The target is a CSD (cold-shock domain) protein from Vibrionaceae, possibly just one domain of it: MISHTGIIRSYNPTNRTGLITCDLGGDIRFFGANIASQGQPVSGSLVEFDMDDSSNSLQAVKIRFV

The starting design is an 88-residue minibinder: SVTLADLERLFLERLGDKLRSVRAIFDAEDGILYVFFRLKDGGIVAFMVRARGDPDSSVRFSEPAEVFSESDRRLAVELAESFLRRLQ

Predicted starting complex, target first:
Amino acid sequence: MISHTGIIRSYNPTNRTGLITCDLGGDIRFFGANIASQGQPVSGSLVEFDMDDSSNSLQAVKIRFV
Amino acid sequence: SVTLADLERLFLERLGDKLRSVRAIFDAEDGILYVFFRLKDGGIVAFMVRARGDPDSSVRFSEPAEVFSESDRRLAVELAESFLRRLQ
């Protein structure tokens, strides 16, 4: 599994969803439950994450604040 | 005209003795410029700047390695903001 790098673009705390802009381009959705490190998903935070393509939609998992 | 590749080259020229690479990405829908610096020592420094609104409140850097000083960060933001002004 190749880890990826991005910046949190947005996070909606009401439904606990957000977007990460990947350093290779494009946005990927994430859910708050998939944050694997301490901290809050604040816009502008640098993260590492894995891509999960095993479902019907691509999402970021194992999100780690750098 | 000025392109993202021109901006990336300018970052490498002005900041580059410690940089392995630079990627700049512009989200035209929301007007946000994202910049990722990969350092020669393996670290990453990144930031975002909004084209509209208060740039100071919209800029966030990752925790910098010691090689990316306050003046380097300030210069990076100035270059990004200058690029964004030329898009308008």

The binder lays three strands across a site that is itself mostly strand. In the middle, the binder's Tyr34, Phe36 and Ala46 gather around the target's Ile7, while its Ile44 and Met48 rest against the target's Leu46 and Gly44, respectively. Charged pairs flank this patch: the binder's Asp27 and Asp30 form salt bridges with the target's Arg9, and its Arg38 forms one with the target's Asp23.

However plausible they look, all structures and binding effects here are computed, not measured. Each variant is built on the best design so far, called the reference, and compared with it.

Aspartate in place of the binder's Tyr34 is predicted to reduce affinity sharply. The tyrosine sits on the second strand and lies against the target's Ile7 and Thr21, whereas the variant has no dependable bound position. Aspartate is short and charged, so it probably leaves Ile7 poorly covered and is costly to pull out of water.

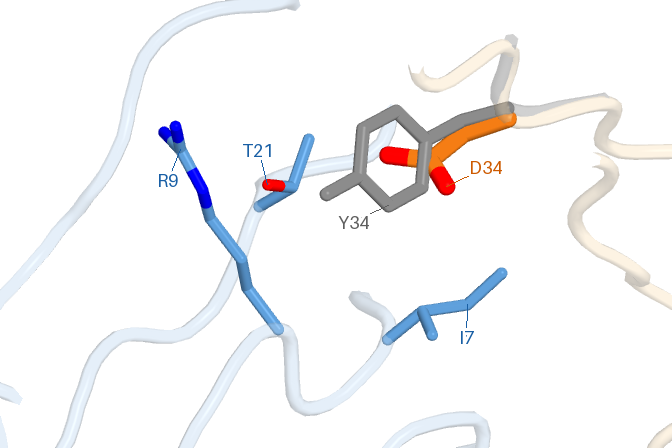
Aspartate in place of Tyr34, overlaid on the reference pose near the target's Ile7, Arg9 and Thr21, with the old side chain gray, the new one orange and target residues blue. Dashes in these pictures mark polar contacts in a single prediction; the description keeps to bonds found in a majority of the models.

Versus the reference, a variant with glycine in place of Arg38 is expected to bind far worse. This second-strand arginine supplies the salt bridge to the target's Asp23, and without it the binder cannot be placed with confidence. The missing charge may be responsible, though glycine can also loosen a strand by making its backbone more flexible.

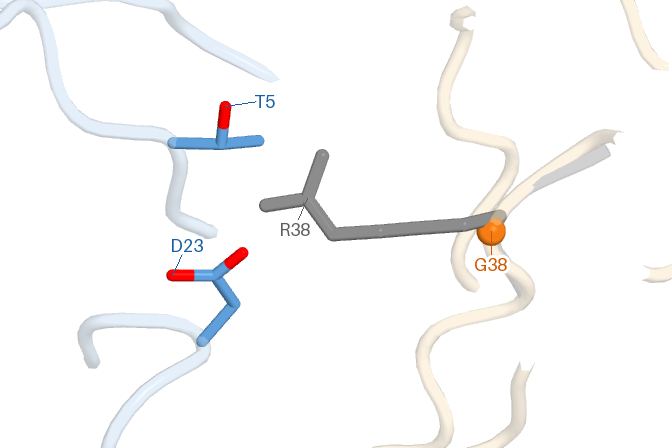
Glycine in place of Arg38, overlaid on the reference pose near the target's Thr5 and Asp23.

Carrying glutamate in place of Arg50, the binder underperforms the reference in predicted binding. The arginine, on the third strand, only grazes the target's Ser43, yet reversing its charge leaves the binding mode uncertain. So faint a contact does not explain the loss.

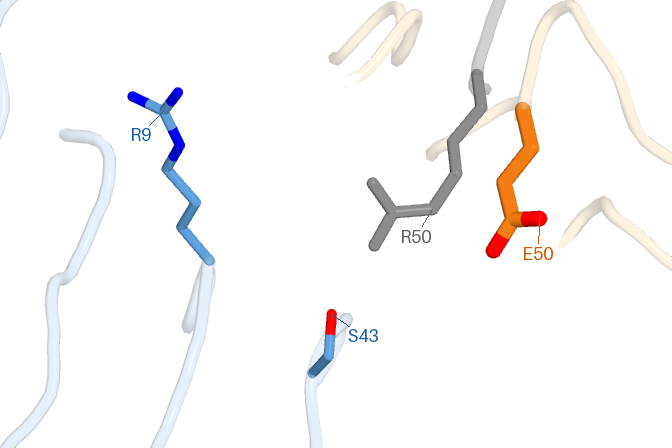
Glutamate in place of Arg50, with the target's Arg9 and Ser43.

Here's my read on methionine in place of Arg23 together with serine in place of Arg60: a large predicted loss in affinity. In the reference, Arg23 on the first strand brushes the target's Asp23 and Leu24, and Arg60 reaches from a loop to lie along the target's Gly44 and Ser45. The variant yields no convincing complex. Two long, positive side chains disappear at once, so neither mutation can be singled out.

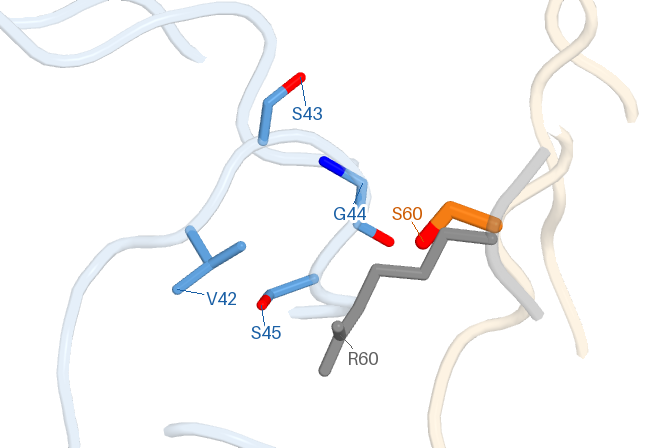
Serine in place of Arg60, overlaid on the reference pose near the target's Ser43, Gly44 and Ser45.

Tryptophan in place of the binder's Asp27, combined with asparagine in place of Phe36, greatly reduces computed affinity. The first-strand aspartate pairs with the target's Arg9, although it also sits near a like charge, the target's own Asp27. Phe36, on the second strand, spans the target's Gly6, Ile7, Cys22 and Asp23. The variant gives up both a salt bridge and a broad nonpolar contact, and either loss could be why it has no well-defined pose.

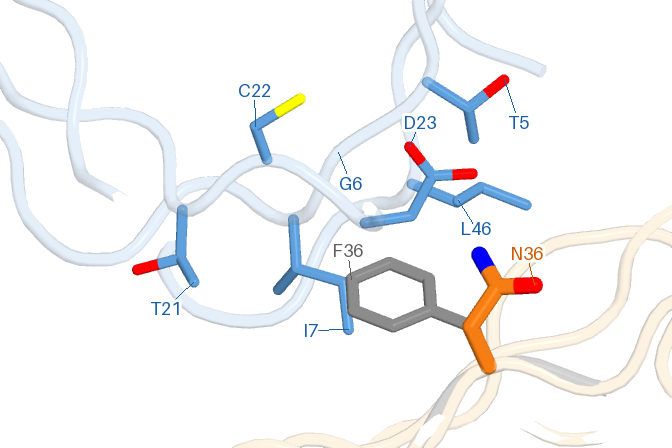
Asparagine in place of Phe36, overlaid on the reference pose near the target's Gly6, Ile7, Cys22 and Asp23.

Compared with the reference, tyrosine in place of Arg23 is modelled to bind much worse. The arginine makes only glancing contact with the target's Asp23 and Leu24, but this mutation alone is enough to leave the binder's placement unresolved. Perhaps a flexible, positive side chain near Asp23 matters more than the light contact suggests.

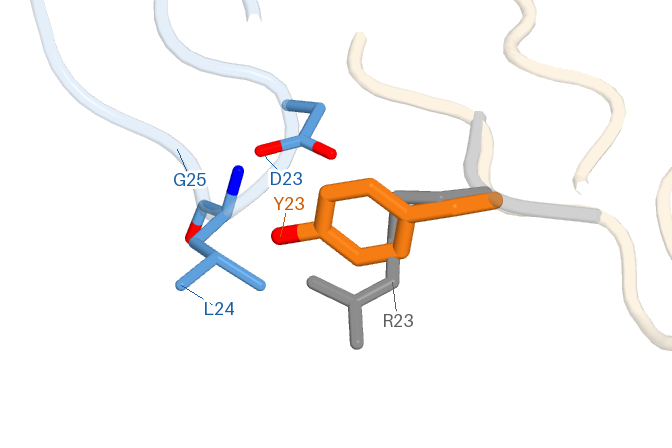
Tyrosine in place of Arg23, overlaid on the reference pose near the target's Asp23, Leu24 and Gly25.

With glutamine in place of Arg23 and glutamate in place of Asp30, the binder falls far short of the reference in predicted binding. No reliable arrangement of the two proteins emerges. Glutamate keeps the charge that Asp30, in a binder loop, offers the target's Arg9, but holds it one carbon farther out. Glutamine removes the positive charge near the target's Asp23, a feature of all three replacements of Arg23, though the two effects cannot be separated here.

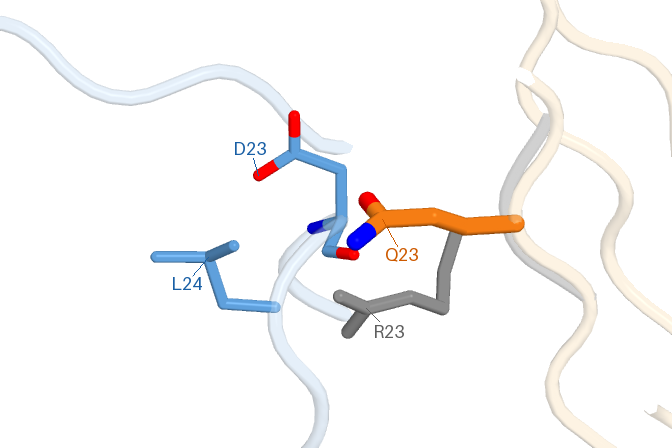
Glutamine in place of Arg23, overlaid on the reference pose near the target's Asp23 and Leu24.

My read on asparagine in place of Ile25 is a steep drop in expected affinity. This first-strand isoleucine leans against the target's Asp23, and the variant has no clear docking position. A polar residue might seem a natural neighbor for aspartate, but branched isoleucine suits a strand much better and may provide a shape that asparagine cannot.

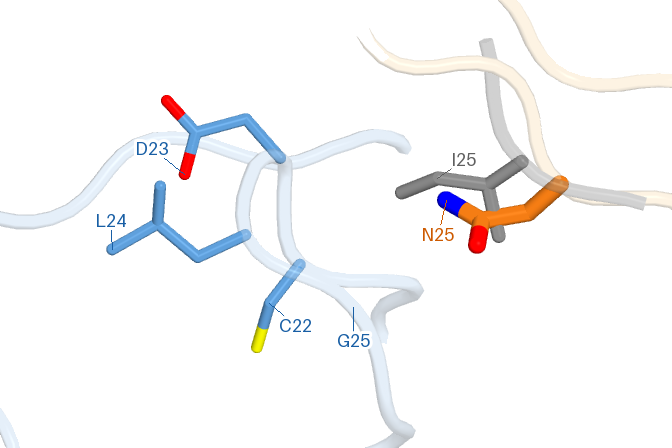
Asparagine in place of Ile25, with the target's Cys22, Asp23, Leu24 and Gly25.

Methionine in place of Phe47 lowers predicted affinity for the target. The phenylalanine, on the third strand, hardly reaches the target's Ile7, so direct contacts say little about why the modelled complex becomes uncertain. Side chains alternate faces along a strand, and with both Ala46 and Met48 facing the target, Phe47 may instead support the binder's own core.

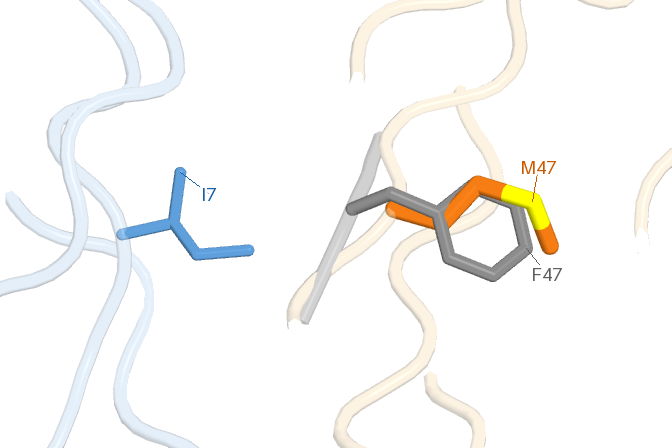
Methionine in place of Phe47, with the target's Ile7.

Versus the reference, a variant with phenylalanine in place of Tyr34 and arginine in place of Ile44 is predicted to bind far better. Phe34 lacks the tyrosine's hydroxyl but keeps its contacts with the target's Ile7 and Thr21, and adds one with Arg9. On the third strand, Ile44 lies against the target's Thr5 and Leu46, whereas the longer Arg44 hydrogen-bonds to Thr5, reaches Glu48 and Val66, and forms a salt bridge with that glutamate. Elsewhere, the binder's Arg23 settles against the target's Leu24.

Arginine plausibly suits this mixed surface because it offers both a hydrocarbon stalk and a charged tip. Neither mutation is tested alone, however, so the credit belongs to the pair. Both carry forward into the new reference.

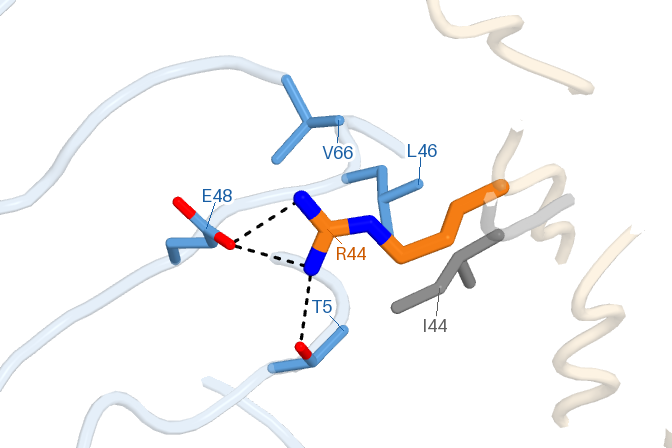
Arginine in place of Ile44, with the target's Thr5, Leu46, Glu48 and Val66.

The binder carrying glutamine in place of Ile32 trails this reference by a wide margin in computed binding. Ile32, on the second strand, only skims the target's Arg9, yet the variant cannot be positioned reliably. The contacts offer no good explanation, though the isoleucine may help hold the binder's sheet in shape.

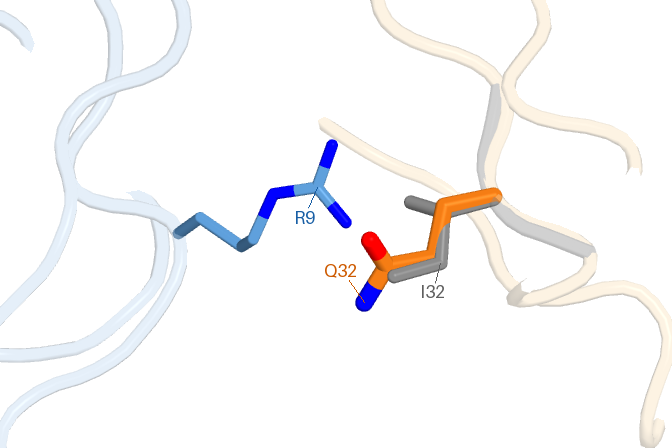
Glutamine in place of Ile32, overlaid on the reference pose near the target's Arg9.

For glycine in place of Met48, the prediction is a large loss in affinity. In the reference, this third-strand methionine covers the target's Ile7 and Gly44, and without it no trustworthy pose is found. A glycine on the target leaves backbone exposed for a long, pliable side chain to lie against, and removing that side chain probably opens a gap.

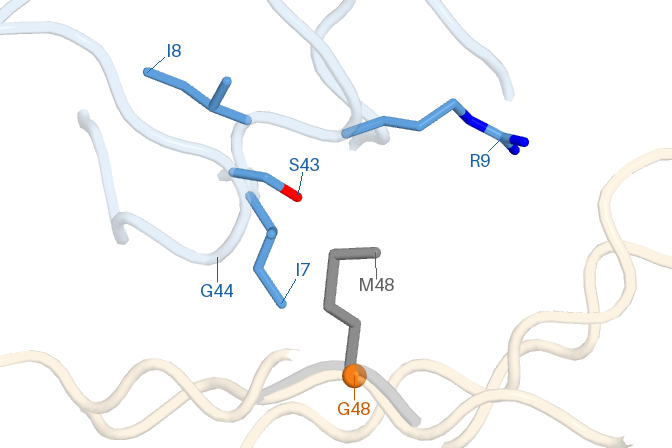
Glycine in place of Met48, overlaid on the reference pose near the target's Ile7, Ser43 and Gly44.

Histidine in place of Ala46 is expected to weaken binding severely. The alanine's methyl group points from the third strand toward the target's Ile7 and Leu46 and touches both. With histidine, the binder has no settled position, most likely because a bulky, polar ring cannot fit that small nonpolar space.

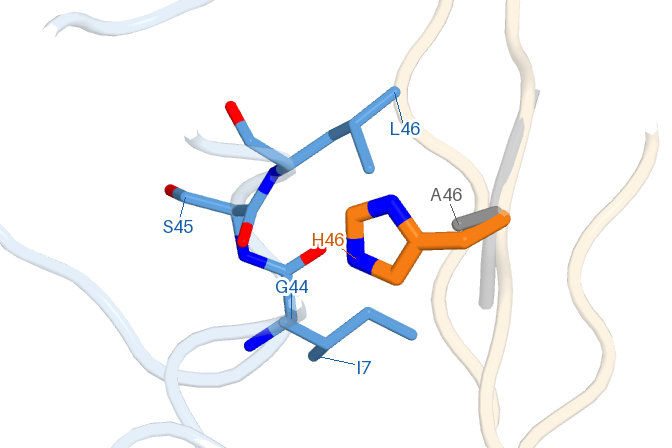
Histidine in place of Ala46, overlaid on the reference pose near the target's Ile7, Gly44, Ser45 and Leu46.

Against the reference, glycine in place of Ala46 is modelled to bind better. Where alanine presses against the target's Ile7 and Leu46, glycine only brushes those residues and Gly44. The new contacts appear elsewhere: the binder's Arg38 hydrogen-bonds to the target's Thr5, and its Met48 meets the target's Ser43. The binder's Arg44 fits less snugly against Glu48 but keeps the salt bridge.

Removing the methyl group may let the two surfaces seat a little differently, to the benefit of neighboring side chains. Gly46 joins Phe34 and Arg44 in the reference.

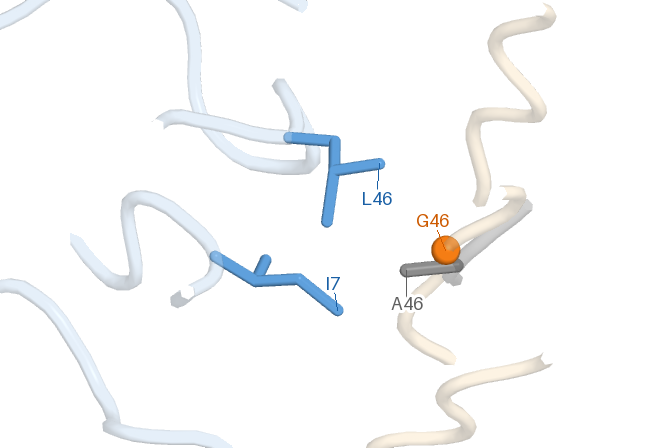
Glycine in place of Ala46, with the target's Ile7 and Leu46.

On this background, glutamate in place of Arg50 roughly matches the reference in predicted binding. The arginine now has only marginal contact with the target's Arg9, and the glutamate makes no lasting contact at all. The same mutation hurts the starting design, so the revised interface may be more tolerant of changes at its edge. With no clear gain, the reference keeps Arg50.

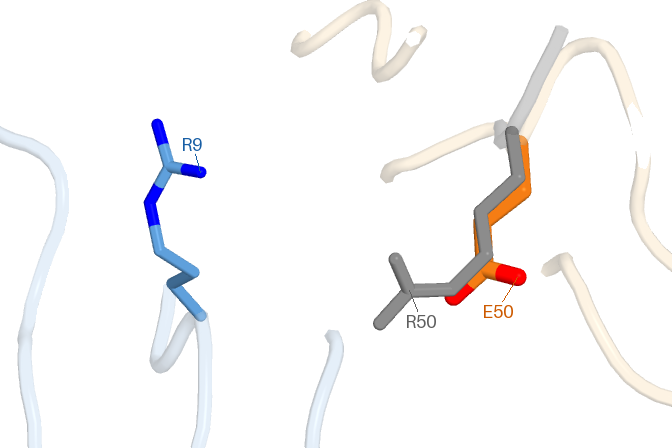
Glutamate in place of Arg50, with the target's Arg9.

My read on tyrosine in place of Gly46 is a heavy loss in predicted affinity. Glycine sits just within reach of the target's Ile7, Gly44 and Leu46, and a large ring there leaves no credible bound structure. Crowding would account for the whole series at this position: glycine fares best, alanine comes next, and histidine and tyrosine both do badly.

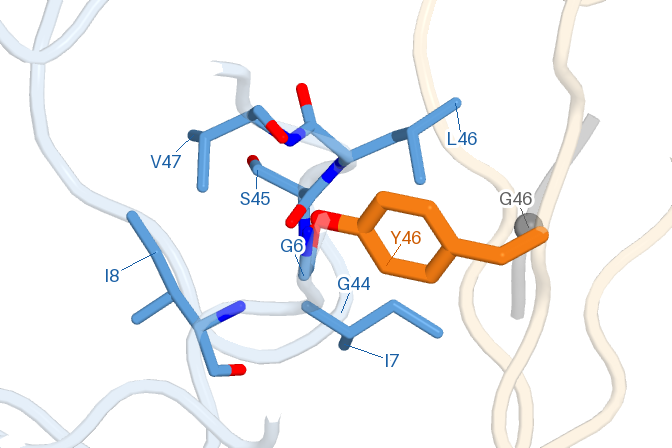
Tyrosine in place of Gly46, overlaid on the reference pose near the target's Ile7, Gly44, Ser45 and Leu46.

The best design overall has phenylalanine in place of Tyr34, arginine in place of Ile44 and glycine in place of Ala46. Its interface is modelled with confidence, and it is predicted to bind far better than the starting design.

Its sequence is: SVTLADLERLFLERLGDKLRSVRAIFDAEDGILFVFFRLKDGGRVGFMVRARGDPDSSVRFSEPAEVFSESDRRLAVELAESFLRRLQ

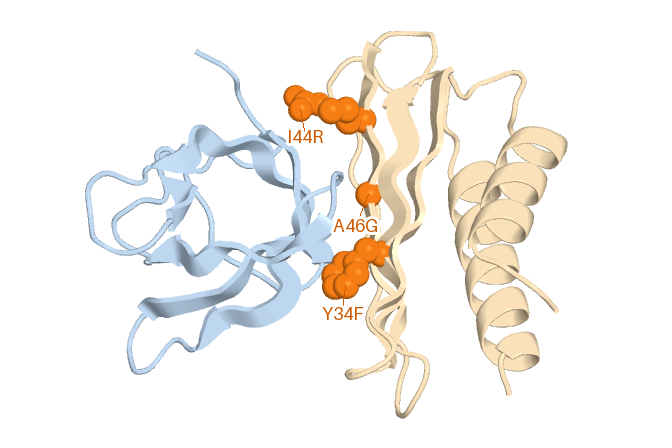
The whole final complex, with the target pale blue, the binder pale orange and the side chains that differ from the start as orange spheres.

Against this target, the predictions favor nonpolar cover around its Ile7. The binder provides that with aromatic rings at positions 34 and 36 and a flexible methionine at 48, which also reaches the target's Ser43 and Gly44. Among these larger side chains, binder position 46 should be as small as possible, with glycine the best of those tried.

Around that center, the favored design offers complementary charges and hydrogen bonds. Its aspartates at 27 and 30 pair with the target's Arg9, although neither is tested alone. Arginine at 44, which arrives together with Phe34, engages the target's Thr5, Glu48 and Val66. Arginine at 38 ends up hydrogen-bonded to Thr5 as well, and arginine at 23 bonds to the backbone of the target's Asp23 while lying against Leu24.

The predictions argue against bulk at binder position 46, a short acidic residue at 34, glycine at 38 or 48, and replacing Arg23. Reversing the charge at 50 brings no benefit. They also favor keeping the binder's hydrophobic strand residues Ile25, Ile32 and Phe47, even though the last two scarcely meet the target.